Engineer: The target is a bacterial EthD domain-containing protein, possibly just one domain of it, and the site is a mostly helical surface.

The target sequence: MIKVLLFVKRKDGLSREEFRARYESGHVPLAIAELEHLRRYARNFVRPVKGLPEPGFDVVTEFWFEDWEAWKATSAYALGETGRTLAEDEAVFMDRASMRFVVVDEHVSDVDAVRASASAGSA

The starting minibinder, 67 residues long: NIEELEQQLKILKKNLKRLKKQIKKAKGDPAERKKLKRRQRLIRKLIKRTEKELKKAKKKERRKKKQ

Co-folded model of the target and the binder:
């Protein structure tokens, strides 16, 4: 699996609630229809927390693709003429100049397993 | 809501026109045509949903204006 993250700010004049609603109701079904190689899709909308600094984005979107070829095909599709519909829809509710795409090397720990092995080693 | 739904419908209908052209251009590639036709069916479903929601929203707005 290849995992890609998108960081993006909402378009000026939208509340966070308006941004989330438009993303979920309008954009999500369109993106799923357009991105044939998409295996998993998640949106993580920023929740303000007292004492944390304001981030430079309003959502972190996660995309999963089977392999590197699926990601390359998706990237070519989205950046070319075929991606115009997605770009037009994004412009309705996203600050497209703020968009940052990163391909990540995801590392996951099994917290319970690590804790259990530390206890067993001590005992 | 009505304005947002009209924007969505405009985008989707534009996309459908582009897909028709792409299917024509893919005459020599049966696999590509199959993928494009599947996408076309999905976009038609989204258009129908959006039209239904728009009609519902306009009907609700007209009822509010009669008060």

Analyst: All structures and outcomes here are computed, with a prediction of the interface deciding each comparison rather than an assay. The starting design cannot be placed on the target with confidence.

Engineer: Call the best design so far the parent. How would binding shift if the binder took on Q22→T?

Analyst: It would probably not shift. T22, in the binder's first helix, makes no consistent contact with the target, so the shorter side chain seems to add nothing. The parent stays.

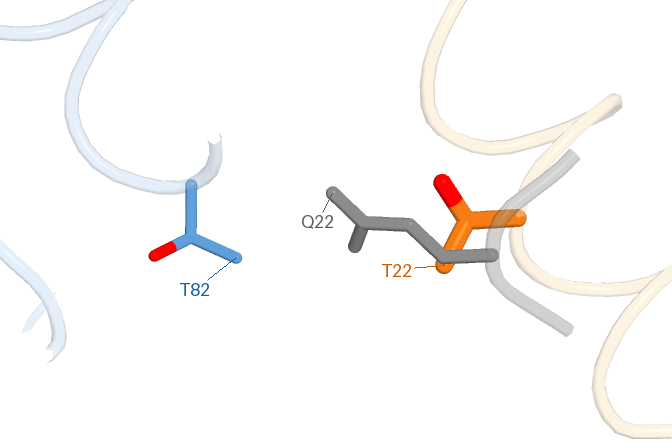
Q22→T near target T82, with the old side chain gray, the new one orange and target residues blue. Dashes in these pictures mark polar contacts in a single prediction; a bond that most other predictions lack is treated as absent in the text.

Engineer: How does R39→L, in the second helix, affect the thermodynamic favourability of binding?

Analyst: It is predicted to go down, so R39 stays. The mutation trades a positive charge for a hydrophobic side chain, but neither design has a reliable pose to explain the loss.

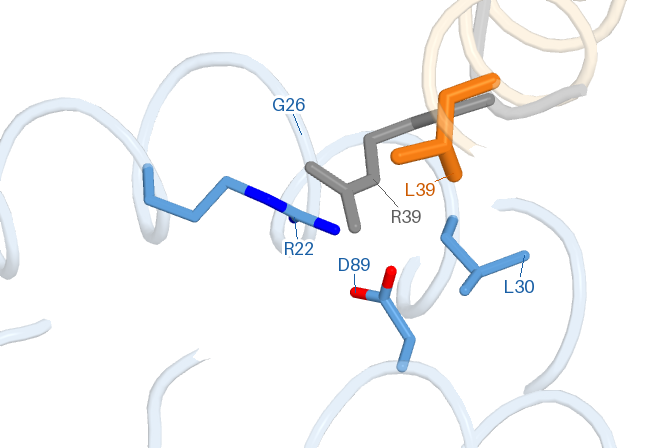
R39→L with target R22, G26, L30 and D89, the old binder laid onto the new pose.

Engineer: Would R18→A with I43→A bind any differently from the parent?

Analyst: No, essentially no differently in the prediction, and neither is kept. Each helix loses a large side chain, but with both placements uncertain, this says little about what those residues can do.

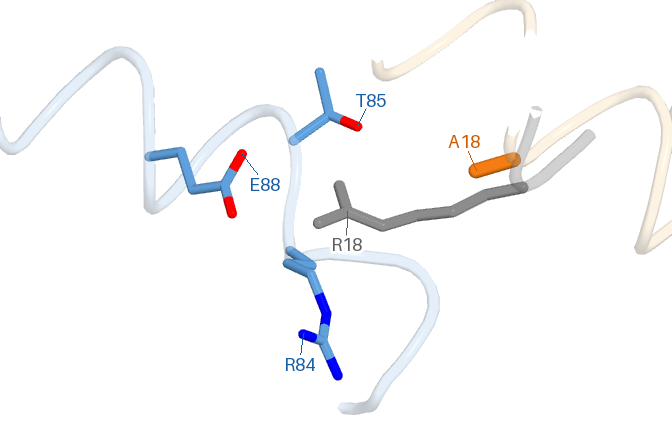
R18→A with target R84, T85 and E88.

Engineer: Characterise the effect of K14→S with L46→A.

Analyst: Unfavourable: predicted binding suffers, and both are dropped. The first helix loses a charge and the second some hydrophobic bulk. No dependable contacts show which matters.

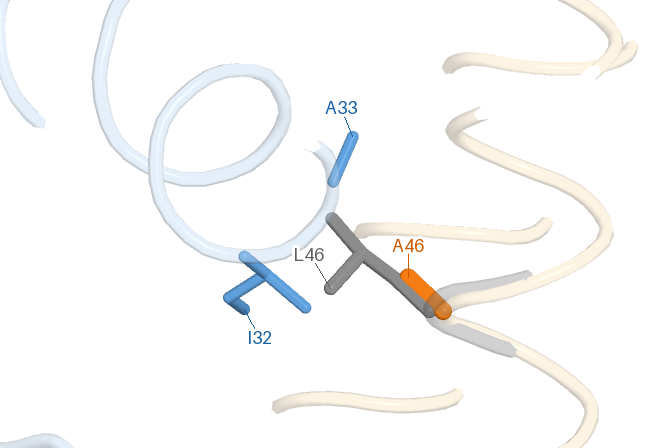
L46→A with target I32 and A33, the old binder laid onto the new pose.

Engineer: How would binding shift with L42→I and I43→L?

Analyst: It would likely weaken, so the parent stands. These second-helix neighbours remain hydrophobic and change only their branching. The pose is still unresolved, leaving the cause unclear.

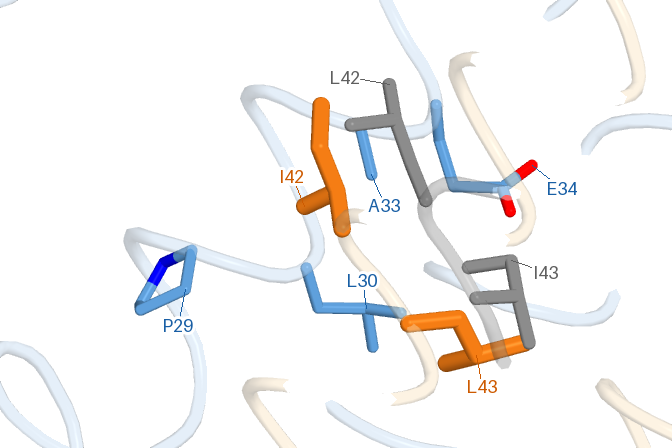
L42→I and I43→L with target P29, L30, A33 and E34.

Engineer: What do R39→K and E53→R, both in the second helix, do to the favourability of binding?

Analyst: It is predicted to go up, and the pair becomes the parent. There is now a defined pose, in which binder K39 hydrogen-bonds to target Y77 and the backbone of target E34, while binder R53 only grazes target S25. Lysine's amine is a good donor for such oxygen atoms, but this trial cannot separate the two mutations.

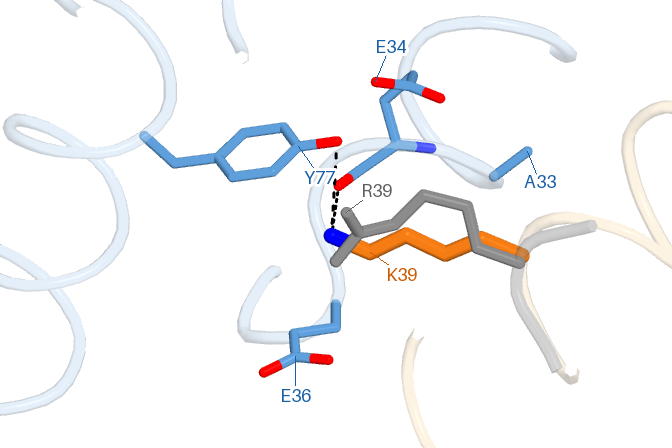
R39→K with target A33, E34, E36 and Y77.

Engineer: Would I11→S with K39→S bind any differently from this parent?

Analyst: Yes, far more weakly by prediction, and both are discarded. In the parent, first-helix I11 rests against target D89 and K39 bonds to target E34 and Y77. The variant has no reliable placement. Serine may be too short for either job, though the blame cannot be divided.

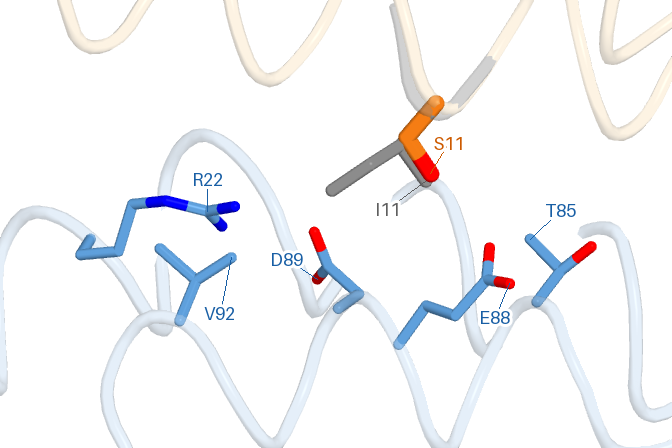
I11→S with target R22, T85, E88, D89 and V92, the variant laid onto the parent's pose.

Engineer: What is the effect of Q8→L with R49→Y?

Analyst: Neutral: modelled binding is about the same, and the parent stays. In the first helix, Q8 lies against target R22, whereas L8 meets target G26. In the second, R49 hydrogen-bonds to the backbone of target S25, whereas Y49 finds no steady partner. Binder R53 gains a hydrogen bond to that serine, so gains and losses may cancel.

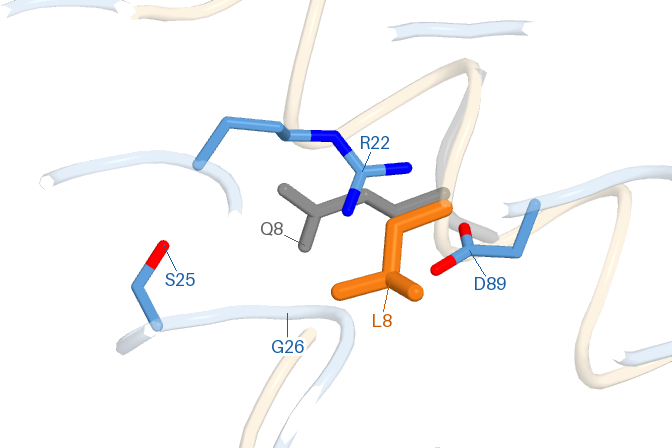
Q8→L with target R22, S25, G26 and D89.

Engineer: How would binding shift with E4→R and K39→N?

Analyst: It would likely weaken greatly, so neither is kept. E4, early in the first helix, only brushes target R22, while binder K39 bonds to target E34 and Y77. With the mutations, the pose becomes uncertain. Asparagine may not reach lysine's partners, and the new arginine may repel target R22.

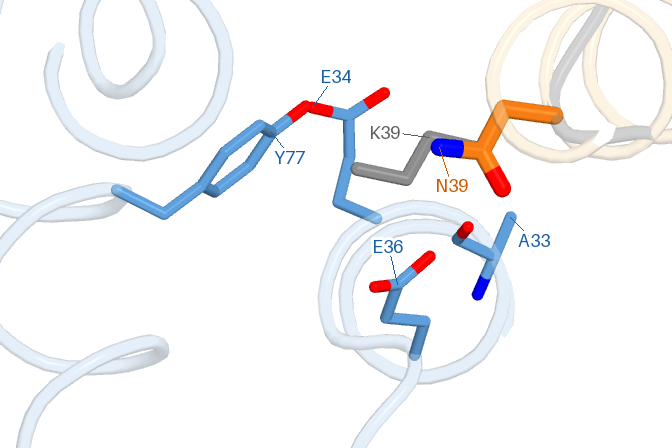
K39→N with target A33, E34, E36 and Y77, the variant laid onto the parent's pose.

Engineer: How does N15→H, in the first helix, affect the favourability of binding?

Analyst: It goes up in the prediction, and H15 joins the parent. Like asparagine, histidine hydrogen-bonds to target E34 and T85 and sits against T85, but it also packs against E34. Its ring plausibly fills more space while preserving the polar contacts. Elsewhere, binder L46 gains contact with target L30, and binder R38 loses its salt bridge to target E36.

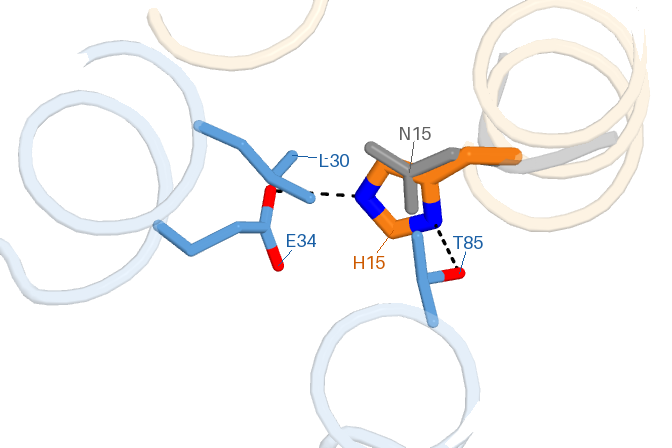
N15→H with target L30, E34 and T85.

Engineer: Would R18→Q, a turn further along, bind any differently?

Analyst: Yes, it is expected to bind far more weakly, so R18 stays. The arginine forms a salt bridge with target E88, hydrogen-bonds to target T85 and lies against target R84 despite their like charges. Glutamine merely skims T85. Losing both reach and positive charge probably outweighs any relief from repulsion.

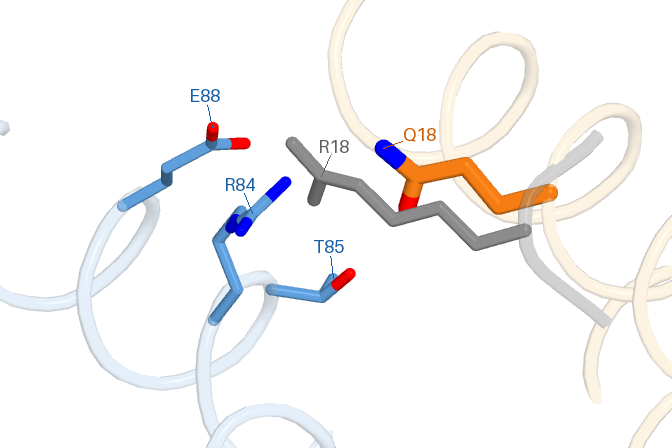
R18→Q with target R84, T85 and E88.

Engineer: Characterise R18→F with I43→V.

Analyst: Unfavourable: computed binding suffers, and both are dropped. Binder F18 settles against target E81 and T82, but its ring cannot replace arginine's salt bridge or hydrogen bond. Binder I43 lightly touches target L30, A33 and E34, and V43 brushes only E34. The loss is smaller than with glutamine, perhaps because the ring recovers some packing, though the second mutation clouds that comparison.

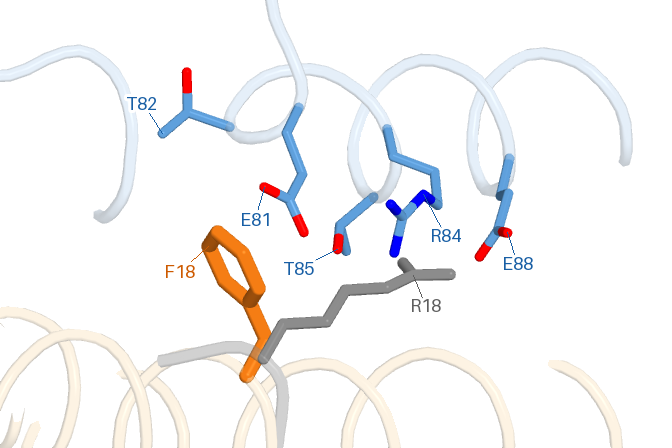
R18→F with target E81, T82, R84, T85 and E88.

Engineer: How would binding shift with K14→I and K39→P?

Analyst: It would probably strengthen greatly, and both enter the parent. Binder K14 only grazes target E88, and I14 has no consistent partner. Binder P39 gives up lysine's hydrogen bonds and nestles against target A33 and E34. The pose moves: binder Q8 now meets target S25, and binder I11 meets target R22 and G26. Binder Q7 leaves target V92, and binder H15 loses its packing on target E34 and its bond to target T85. Proline usually strains a helix, but its compact ring may allow a better overall fit here.

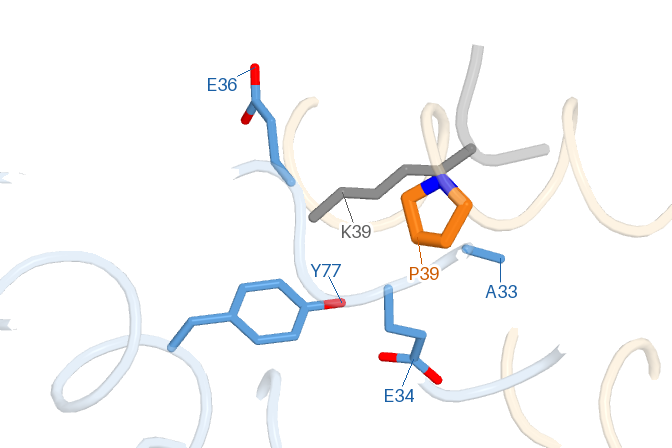
K39→P with target A33, E34, E36 and Y77.

Engineer: How does P39→K alone affect the favourability of binding?

Analyst: It is predicted to fall sharply, so P39 stays. Lysine trades proline's packing for the earlier hydrogen bonds to target Y77 and the E34 backbone. The binder shifts, its E4 forming a salt bridge with target R22 and its Q7 regaining target V92, while its Q8 and I11 lose their packing on target S25, R22 and G26. Because I14 is unchanged, this trial isolates proline's advantage, which seems to lie in how the whole binder sits.

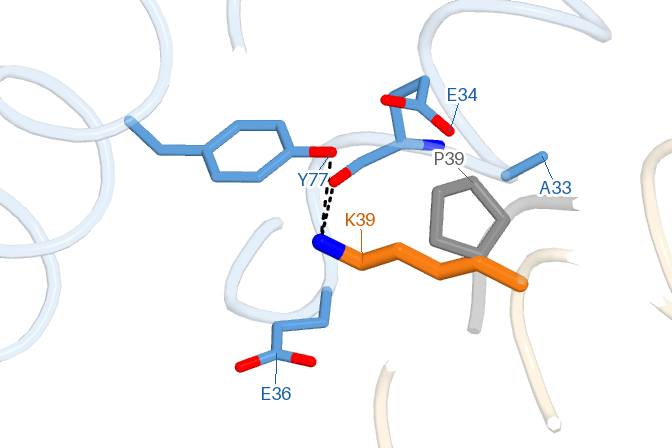
P39→K with target A33, E34, E36 and Y77.

Engineer: Would Q8→H with L42→M bind any differently?

Analyst: Yes, far more weakly in the model, and neither is kept. The parent rests Q8 on target S25 and L42 on target A33, while the variant cannot be placed confidently. A ring or a longer chain may fit poorly against these small residues, but either mutation could be responsible.

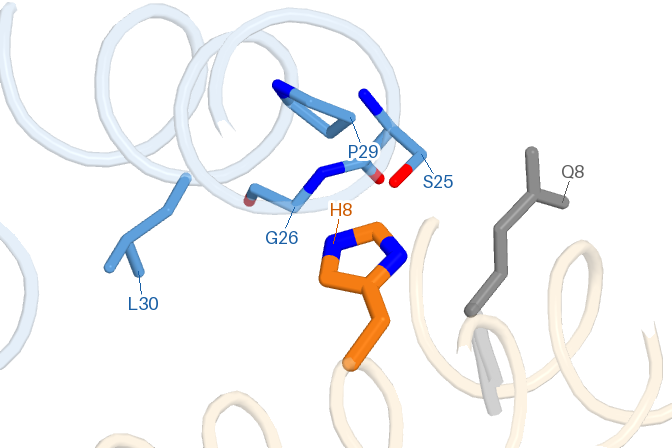
Q8→H with target S25, G26, P29 and L30.

Engineer: What is the effect of E4→L?

Analyst: Strongly unfavourable: predicted binding suffers greatly, so E4 stays. The glutamate has no steady contact, whereas leucine packs against target L14 and R22. The pose changes, bringing binder Q7 onto target V92 and binder Q8 onto target R22, with a hydrogen bond to the target's G26 backbone. Meanwhile Q8 leaves target S25, and binder I11 leaves target R22 and G26. The new hydrophobic contact may draw the helix into a poorer position.

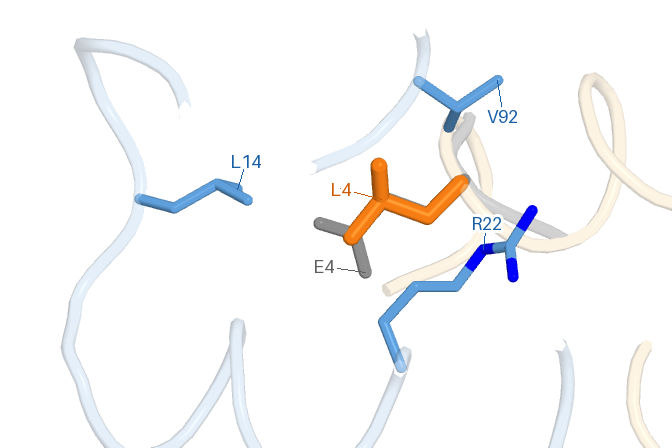
E4→L with target L14, R22 and V92, the old binder laid onto the new pose.

Engineer: How would binding shift with I14→R and P39→K?

Analyst: It would likely weaken greatly, and the parent stands. Unlike I14, binder R14 reaches target E88, forming a salt bridge. Binder K39 bonds to target Y77 and the E34 backbone, and packs on E34 but not A33. As the pose moves, binder H15 recovers its earlier contacts, binder R18 nears the like-charged target R84, and binder Q8 and I11 again lose their packing on target S25, R22 and G26. The added salt bridge apparently cannot make up for losing proline.

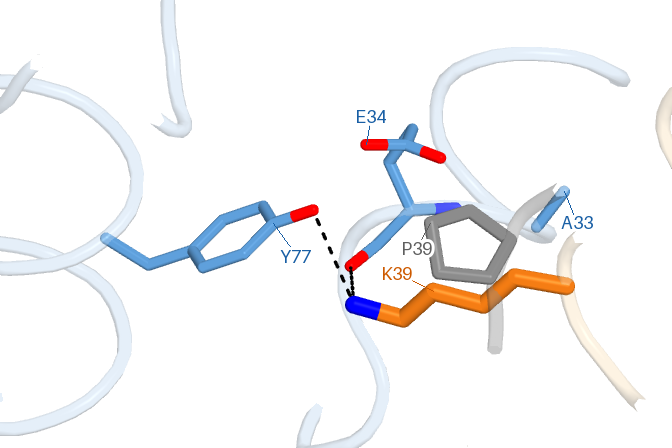
P39→K with target A33, E34 and Y77.

Engineer: Which design is best overall?

Analyst: The one carrying K14→I, N15→H, R39→P and E53→R. Its interface is confidently modelled, and it is predicted to bind far better than the start.

Its sequence: NIEELEQQLKILKIHLKRLKKQIKKAKGDPAERKKLKRPQRLIRKLIKRTEKRLKKAKKKERRKKKQ

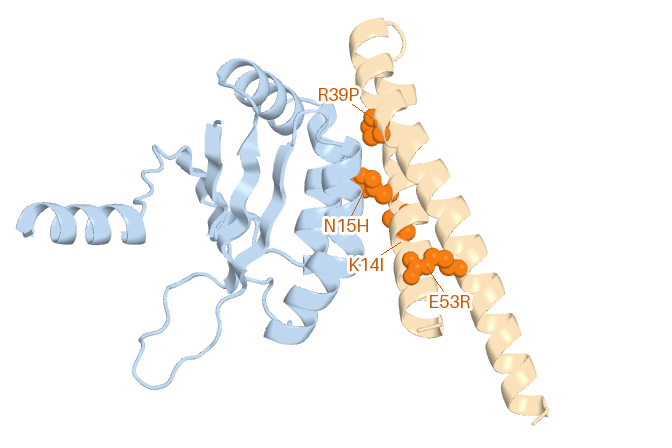
The whole final complex, with the target pale blue, the binder pale orange and side chains that differ from the start as orange spheres.

Engineer: What does this target want from a binder?

Analyst: On the binder's first helix, the predictions favour a long, positive side chain at 18, where arginine ends up forming salt bridges with target E88 and D89. At 15 they favour histidine, a polar ring that bonds to target E34 and packs against target L30, T85 and L86. Binder Q8 and I11 cover target S25, R22 and G26, while binder L19 and Q22 lie against target T85.

On the second helix, they favour compact proline at 39 against target A33 and E34, with hydrophobic L42 and I43 also on that alanine. Binder R38 pairs with target E36, and binder E32, K35 and L36 gather around target T82, though no trial tests those positions. Neither I14 nor R53 has a benefit shown on its own.

The predictions disfavour removing the arginine at 18 once the pose is established, restoring lysine in place of proline at 39, and placing leucine at 4. An extra hydrogen bond, salt bridge or hydrophobic contact appears to be a poor trade when it comes with the binder's Q8 and I11 slipping out of place.